User: The target is a bacterial cupin type-2 domain-containing protein.

Target sequence: MRSILTSRVVGATGSVNFIDLTVVPSGSDIGVHTHADDNEEIYVVVSGTATMMVDGRRIAVSAGDVVVNRPGGTHGLWNTGAEELRLVVIEVPVGARGRAGS

Starting minibinder: GALKKLFEALKKQFKKLLEELEEVEDEELFEKIFNQLVGIVKILKFNSGEMKDPSEADEFAEKMEKIKTRKEKIKAMKDAYKEIEKIEFKDDQ

The predicted pose of the binder on its target:
């Protein structure tokens, strides 16, 4: 099976919408998509390697890297390595259009 | 860096919630706090590699839900804390 595997954690902290514990098998990907304006997603690479596209920029990532996917931005990820990629995905709520200070 | 600080903050939050779990009398609130603790264990152990696969995190949560008594649930989280306390996060090396 080459599908992405995810376990979602809700409520661990009141500051985030959820935290996904995710494995991307070798040769699999998270498809490119555009995010809503009311959240950002933070990708934390636990182990493995991948190539990401973030708002038109290609970024190589590996263990320890943290990538912020901005509200309204476009991103994707491909595991072109031989080993599984393990990440933590954190969705953080933000104000639409970047309203200051709440 | 920032990732290590996040996980260390989750460890501290775990300890605070565990202290609350031992004192709470309301059953609904007890279960809510217990589930929060389980979630933090899943996050920290997945990040450390002790739970390599999301299915292992789900299996852990299912085991925790099957525990019958408050005393056993509290003991399970105290045991988990001892394991979590030993984890060193390597995001900044």
């Amino acid at each position: 099976m080459r599908s992405i595997l995810t376990s979602r954690v809700v409520g661990a902290t009141g500051s985030v919408n959820f935290i996904d514990l995710t494995v991307v098998p070798s040769g699999s990907d998270i498809g490119v998509h555009t995010h809503a304006d009311d959240n950002e997603e933070i990708y934390v690479v636990v182990s493995g390697t991948a190539t990401m596209m973030v708002d038109g920029r290609r970024i190589a990532v590996s263990a320890g890297d943290v990538v912020v996917n901005r509200p309204g931005g476009t991103h994707g990820l491909w595991n072109t390595g031989a080993e599984e990629l393990r990440l933590v995905v954190i969705e953080v709520p933000v104000g639409a259009r970047g309203r200051a200070g709440s | 860096g920032a990732l290590k600080k996040l996980f260390e903050a989750l460890k501290k939050q775990f300890k605070k919630l565990l202290e609350e779990l031992e004192e709470v009398e309301d059953e609904e609130l007890f279960e809510k706090i217990f589930n929060q603790l389980v979630g933090i264990v899943k996050i920290l152990k997945f990040n450390s590699g002790e739970m390599k696969d999301p299915s292992e995190a789900d299996e852990f949560a299912e085991k925790m839900e099957k525990i019958k008594t408050r005393k056993e649930k509290i003991k399970a989280m105290k045991d988990a804390y001892k394991e979590i306390e030993k984890i060193e996060f390597k995001d900044d090396q």

Model: All structures and binding effects discussed here come from prediction, not measurement.

User: In the first trial, how is binding affected by D53T in the binder?

Model: Positively, by prediction, so T53 is carried forward. The starting design has no reliably modelled placement on the target. This substitution removes a negative charge from a binder loop, but T53 makes no consistent contact with the target, so contacts don't explain the gain.

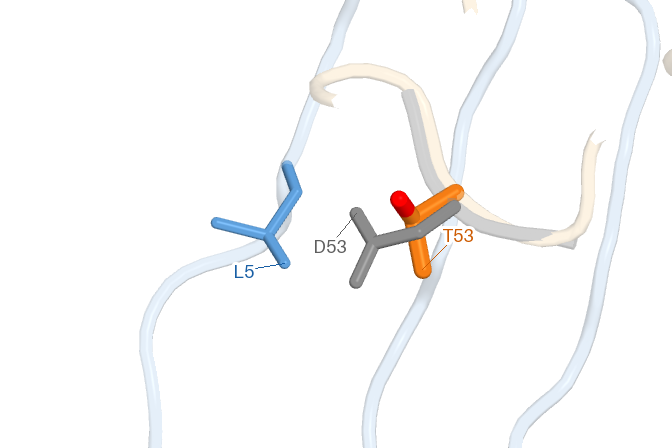
D53T near target L5, with the old side chain gray, the new one orange and target residues blue. Dashes in these pictures mark polar contacts in a single prediction; the text follows the consensus of the predictions, so the two can differ.

User: Where does a variant with F7L, F46I and D58S land relative to the best design so far?

Model: Far below it, in the predictions, with no dependable placement. Beforehand, F7 in helix 1 rests on target V44, and D58 in helix 3 hydrogen-bonds to target S7. F46 in helix 2 lies against target L21, T22, R86 and V88 and hydrogen-bonds to the R86 backbone. Losing either ring or shortening D58 could be responsible.

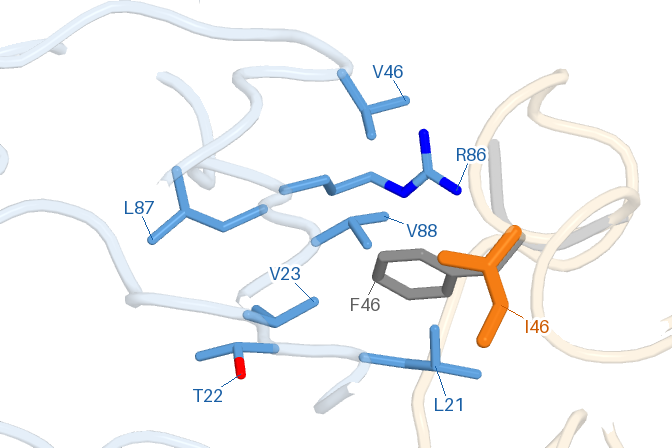
F46I, overlaid on the earlier pose, with target L21, V46, R86 and V88.

User: After L3H, F46W and N47W, does the binder hold the target more or less avidly?

Model: Less avidly, the modelling suggests, and its position becomes uncertain. Histidine puts a polar ring where L3, in helix 1, meets target V44. The tryptophans add bulk to helix 2, at the F46 patch and where N47 grazes target V46. Crowding is plausible, but no substitution is isolated.

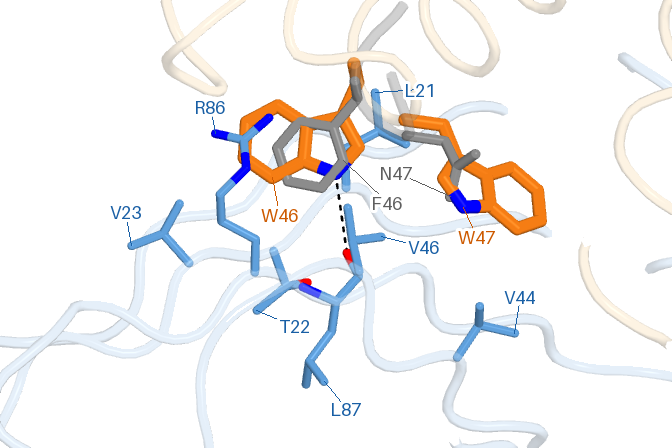
F46W and N47W with target L21, V44, V46 and R86.

User: If Q36D, K52F and A57L went in, would the complex be more or less stable?

Model: More stable, as computed, and all three are kept. In helix 2, D36 trades glutamine's hydrogen bond to the target's G11 backbone for contact with A12. Loop residue F52 preserves lysine's bond to the target's R86 backbone. In helix 3, L57 reaches firmly to target L21, which alanine only brushes.

Elsewhere, binder K42 gains a bond to the target's R8 backbone, F46 adds target L87, and M51 meets R86, while contacts with target I90, A12 and L21 from binder L6, I40 and K42 disappear. The credit can't be divided.

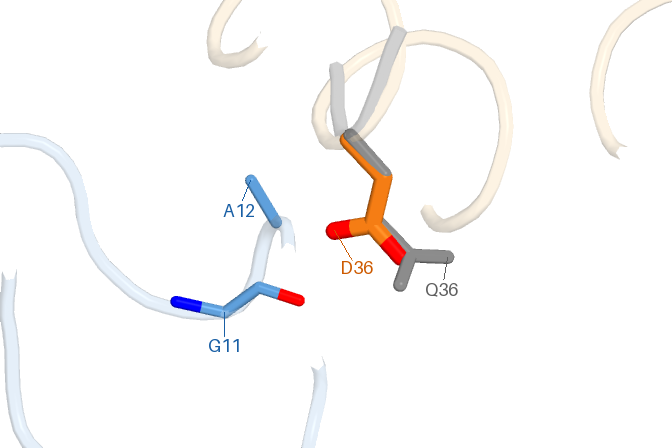
Q36D with target G11 and A12.

User: Is binding better after K42H, M51V and F52A, or not?

Model: It's predicted to be much worse, with no trustworthy arrangement. K42, in helix 2, bonds to target S7 and the R8 backbone and lies along V9; histidine may lack the reach. The other substitutions shrink loop residues that engage target R86, which could also contribute.

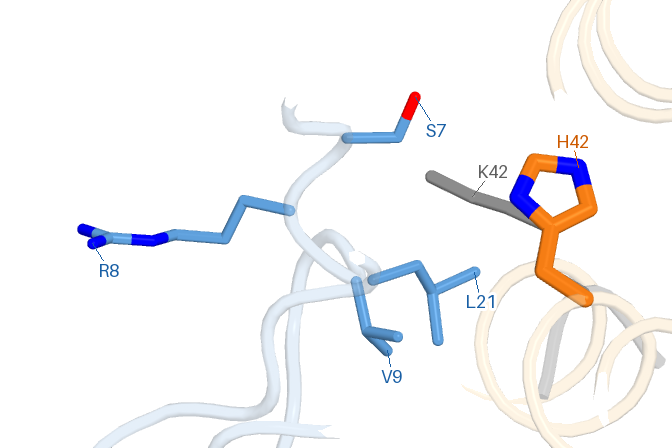
K42H with target S7, R8, V9 and L21.

User: Do L3I, K42Q and N47I leave affinity intact?

Model: Predicted affinity actually increases, and this becomes the best design so far. I3 contacts target V46 and G64 instead of V44, and I47 settles against target V46, a hydrophobic partner that asparagine only skims. Q42 keeps lysine's contacts and adds a bond to the target's V10 backbone. An amide can both donate and accept hydrogen bonds, which probably suits this stretch.

Binder N35 and V38 also gain target V10, and M51 bonds to the R86 backbone, although binder D36 loses target A12, and I43 loses I19 and L21.

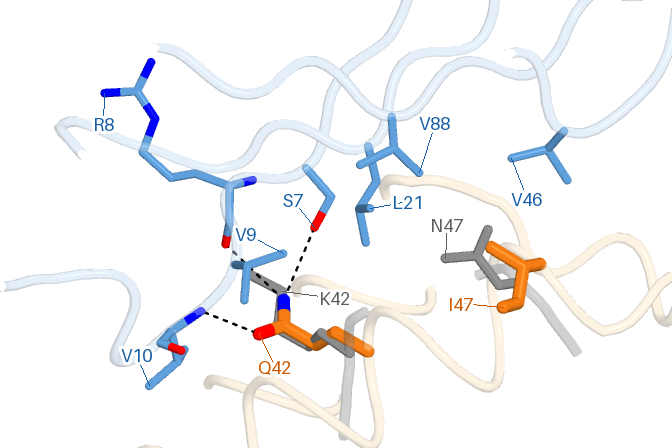
K42Q and N47I with target S7, R8, V9, V10 and V46.

User: How is binding affected by I43W, F46W and L57V?

Model: Very negatively, according to the model, which can no longer place the binder with confidence. I43, in helix 2, sits against target V9, while F46 now spans target L21, T22, V23, V46, R86, L87 and V88. Tryptophans may overfill these spaces, and valine may fall short of L57's contact with target S7.

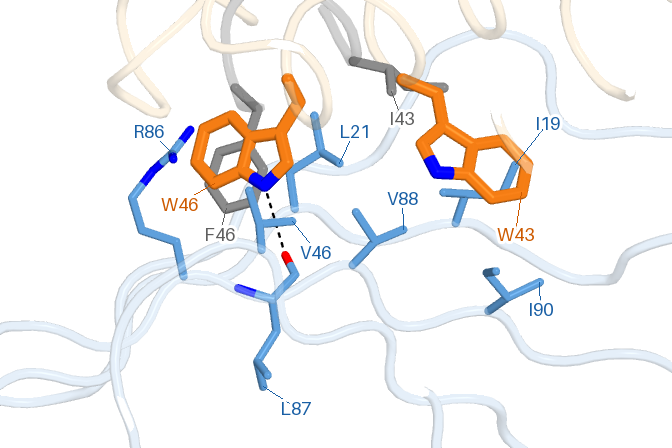
F46W and I43W with target I19, L21, V46 and V88.

User: Where do I3L, N35Q and Q42M land against the best design so far?

Model: Below it, by prediction. L3 keeps isoleucine's partners, but Q35, in helix 2, loosens the contact with target V10. M42 still touches target V9 but loses the bonds to S7, R8 and V10, a likely cost of removing the amide. Binder M51 also loses its hold on target E84 and the R86 backbone. New contacts from binder D36 to target A12 and from L57 to target L21 don't compensate.

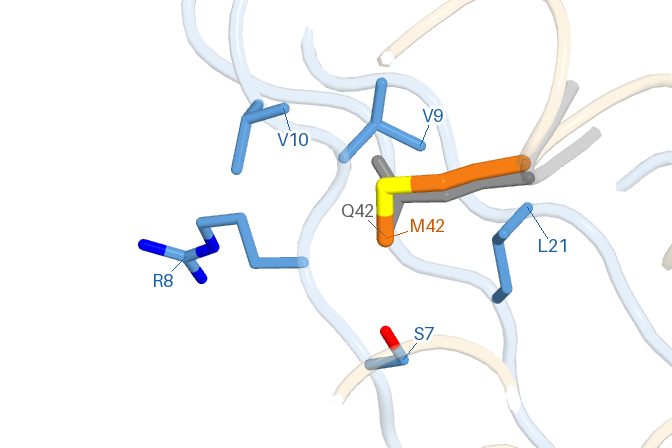
Q42M with target S7, R8, V9 and V10.

User: With I3E, F46Y and T53W, is binding more or less avid?

Model: Far less avid, it seems from the prediction, and no clear binding position emerges. Glutamate brings charge to I3's nonpolar contact with target V46, and tyrosine adds a hydroxyl to F46's largely hydrophobic surroundings. Tryptophan enlarges a loop residue that only grazes target R86. Any could be at fault.

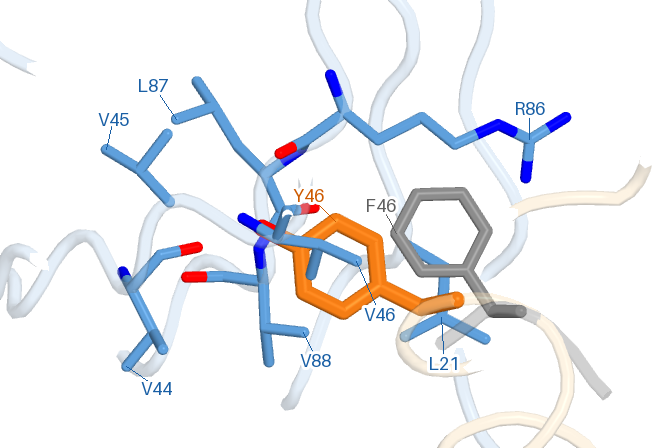
F46Y, overlaid on the earlier pose, with target L21, V44, V46 and V88.

User: Would F46L, F52W and D58E make the complex more or less stable?

Model: Much less stable, as modelled, with the docking left uncertain. Leucine stays hydrophobic but lacks F46's broad, flat face. Tryptophan enlarges the loop beside target R86, and glutamate may push D58's carboxylate past its partner, target S7. Their effects can't be separated.

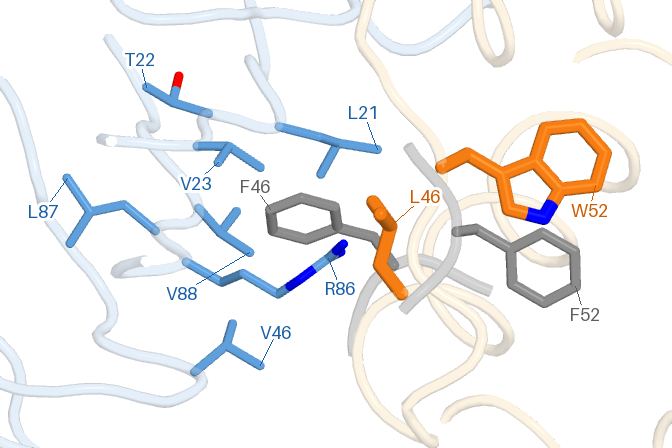
F46L and F52W, overlaid on the earlier pose, with target L21, V23, R86 and V88.

User: Is binding better after A2T?

Model: Not better; predicted binding is about unchanged, so A2 stays. Threonine, at the start of helix 1, touches target G64 more fully than alanine does, but that extra contact apparently adds little.

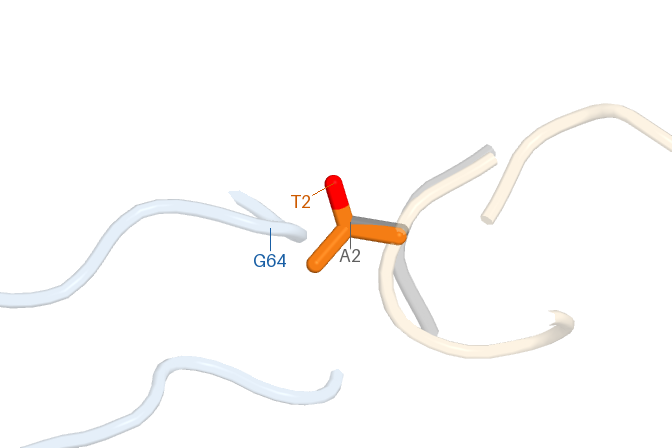
A2T with target G64.

User: Do N35D, I43T and L57H leave affinity intact?

Model: No, computed affinity drops sharply, and the binder shifts. D35 loses target V10, T43 meets L21 instead of V9, and H57 only brushes S7 and L21. Binder F52 gains contact with target R86, but V38 leaves target V10, and Q42 loses its bonds to S7 and R8. Adding charge and polarity near hydrophobic target residues may unseat this part of the interface.

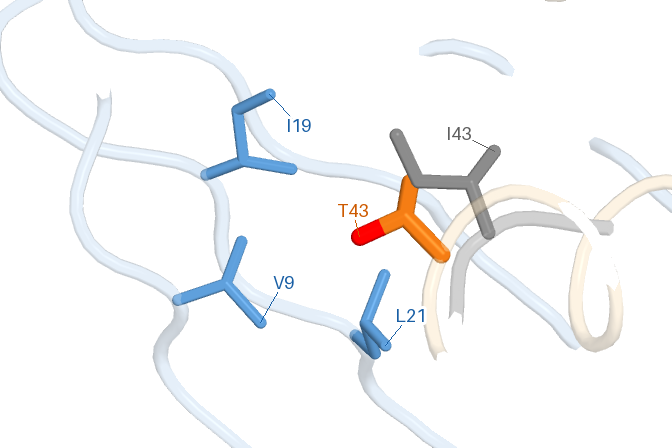
I43T with target V9, I19 and L21.

User: How do I3M, I43A and F46Y affect binding?

Model: Very negatively, in the prediction, leaving no convincing placement. Methionine is more flexible than I3 against target V46, alanine removes most of the side chain meeting target V9, and tyrosine again puts a hydroxyl in the F46 patch. Both tyrosine variants fare badly, though each carries other substitutions.

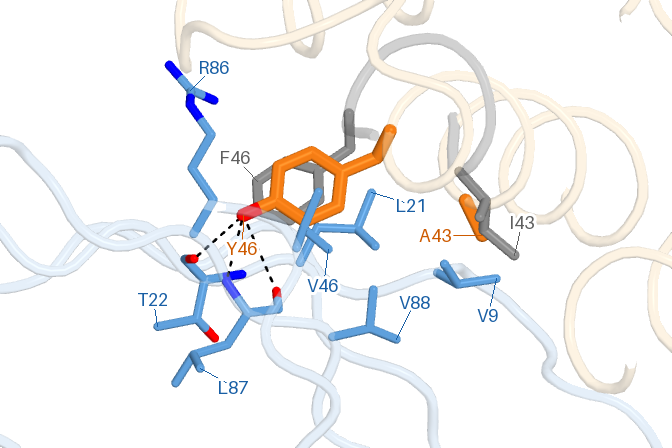
F46Y and I43A with target V9, L21, V46 and V88.

User: Where does the variant with F46V, P54L and A61Y land?

Model: Far below the best design so far, as predicted, and its orientation is unresolved. Valine probably covers too little of F46's patch. In helix 3, leucine replaces the rigid P54 ring nestled against target L5, T6, S7 and V23, and tyrosine adds bulk where A61 skims target V10.

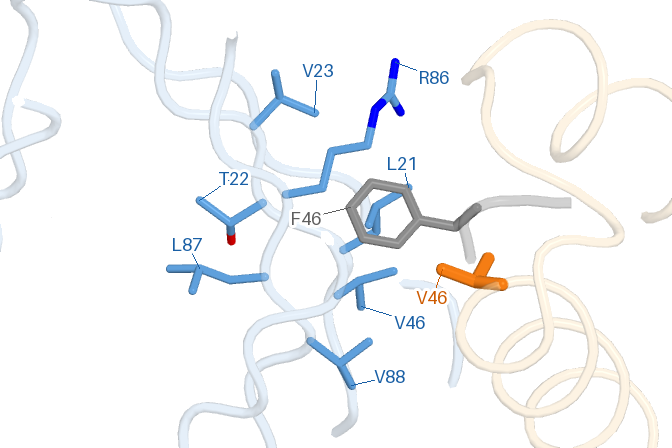
F46V, overlaid on the earlier pose, with target L21, V23, R86 and V88.

User: After V38I, M51G and E65Q, does the binder bind more or less avidly?

Model: More avidly, the predictions indicate, and all three carry forward. I38, in helix 2, keeps contact with target V10, and Q65, in helix 3, now joins it, where glutamate makes no lasting contact. A neutral side chain may sit more comfortably beside valine. G51 gives up methionine's packing against target E84 and R86 but retains the backbone bond to R86, so that side chain appears dispensable.

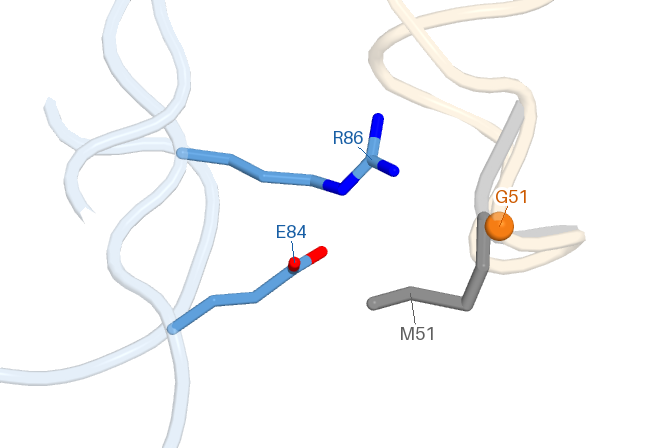
M51G with target E84 and R86.

User: Would the complex be more or less stable with Q42E, I43V and L57V?

Model: Much less stable, by computation. E42 touches target V9 and V10 and keeps the V10 backbone bond, but loses the bonds to S7 and R8, perhaps because a carboxylate cannot donate hydrogen bonds. The shorter valines only graze their predecessors' partners, target V9 and S7, and binder G51 loses its bond to target R86.

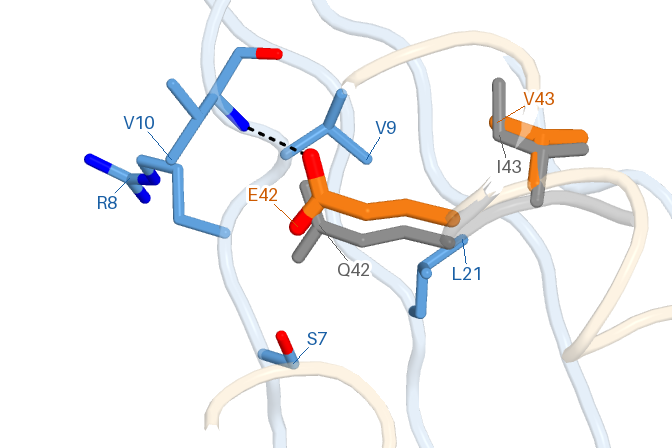
Q42E and I43V with target S7, R8, V9, V10 and L21.

User: Is binding better after D36Q, A76G and Q93N?

Model: No, it's predicted to be about the same, and none is kept. Binder positions 36 and 93, the latter at the chain's end, just brush target G11 and A63 before and after. Position 76, in helix 4, has no regular target partner. Binder Q65 loses target V10 with little apparent cost.

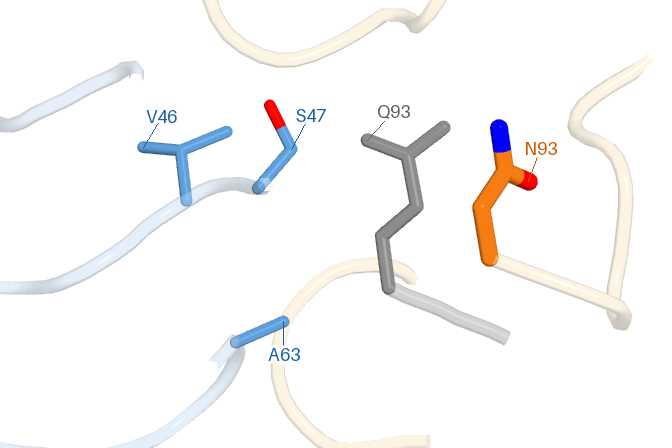
Q93N with target V46, S47 and A63.

User: Does F46M leave affinity intact?

Model: No, predicted affinity falls steeply, and the binder has no reliable placement. This substitution stands alone, so the loss belongs to binder position 46. Methionine is hydrophobic and similar in size, which suggests that the patch around target L21 and V88 needs phenylalanine's rigid, flat shape.

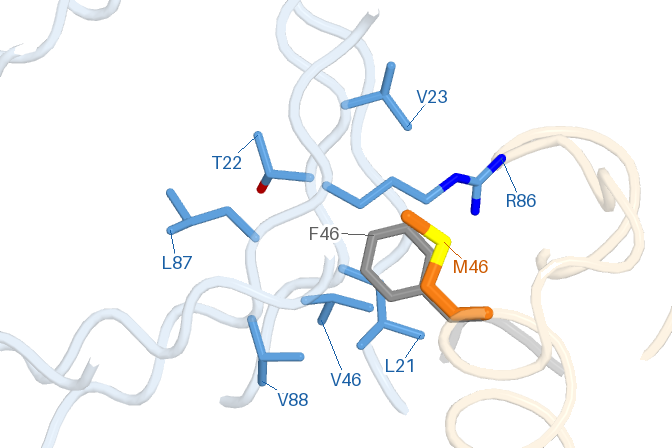
F46M, overlaid on the earlier pose, with target L21, V23, R86 and V88.

User: How is binding affected by F46V, F52A and Q93Y?

Model: Very negatively, as modelled, with no well-defined complex. Valine removes the central ring, alanine trims the loop residue bonded to the target's R86 backbone, and tyrosine enlarges a residue that scarcely reaches target A63. Given the F46M result, F46V is the leading suspect.

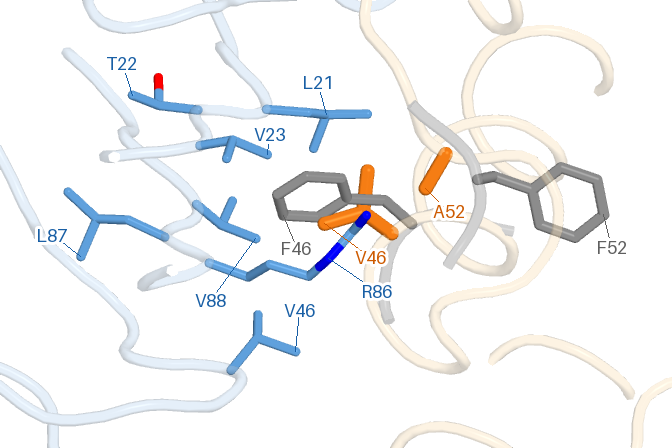
F46V and F52A, overlaid on the earlier pose, with target L21, V23, R86 and V88.

User: Which design is best overall, and what does this target want from a binder?

Model: The best carries L3I, Q36D, V38I, K42Q, N47I, M51G, K52F, D53T, A57L and E65Q. Its predicted binding is far better than the starting design's, and its interface is modelled with confidence.

Final sequence: GAIKKLFEALKKQFKKLLEELEEVEDEELFEKIFNDLIGIVQILKFISGEGFTPSELDEFAEKMQKIKTRKEKIKAMKDAYKEIEKIEFKDDQ

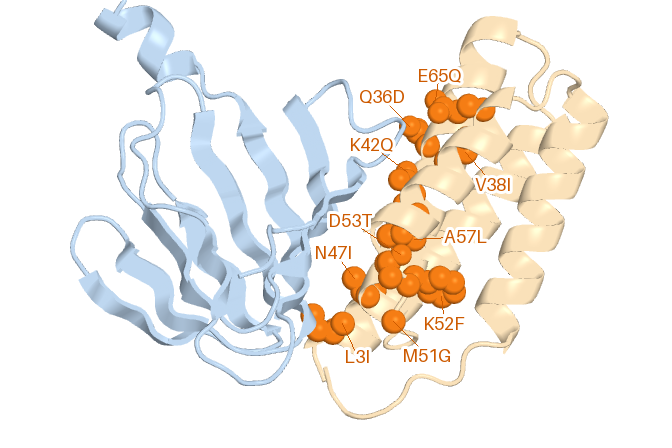
The final complex, with the target pale blue, the binder pale orange and side chains that differ from the start as orange spheres.

Above all, the predictions favor phenylalanine at binder position 46, covering the target strands around L21, V23, V46 and V88. They also favor Q42, whose neutral amide suits hydrogen bonding along target S7, R8 and V10, with D58 bonding to S7 and the loop at G51 and F52 bonding to the R86 backbone.

Around these, they favor close, mostly nonpolar packing: binder I3 and I47 against target V46, I43 against V9, N35, I38 and Q65 around V10, and P54 and L57 beside S7. Most of this evidence comes from combined substitutions, so it is less certain than the case for F46.

The predictions argue against replacing F46, giving up the amide at binder position 42, or putting smaller, polar or much bulkier residues at 43. Substitutions tried at the peripheral binder positions 2, 76 and 93 offer no predicted gain.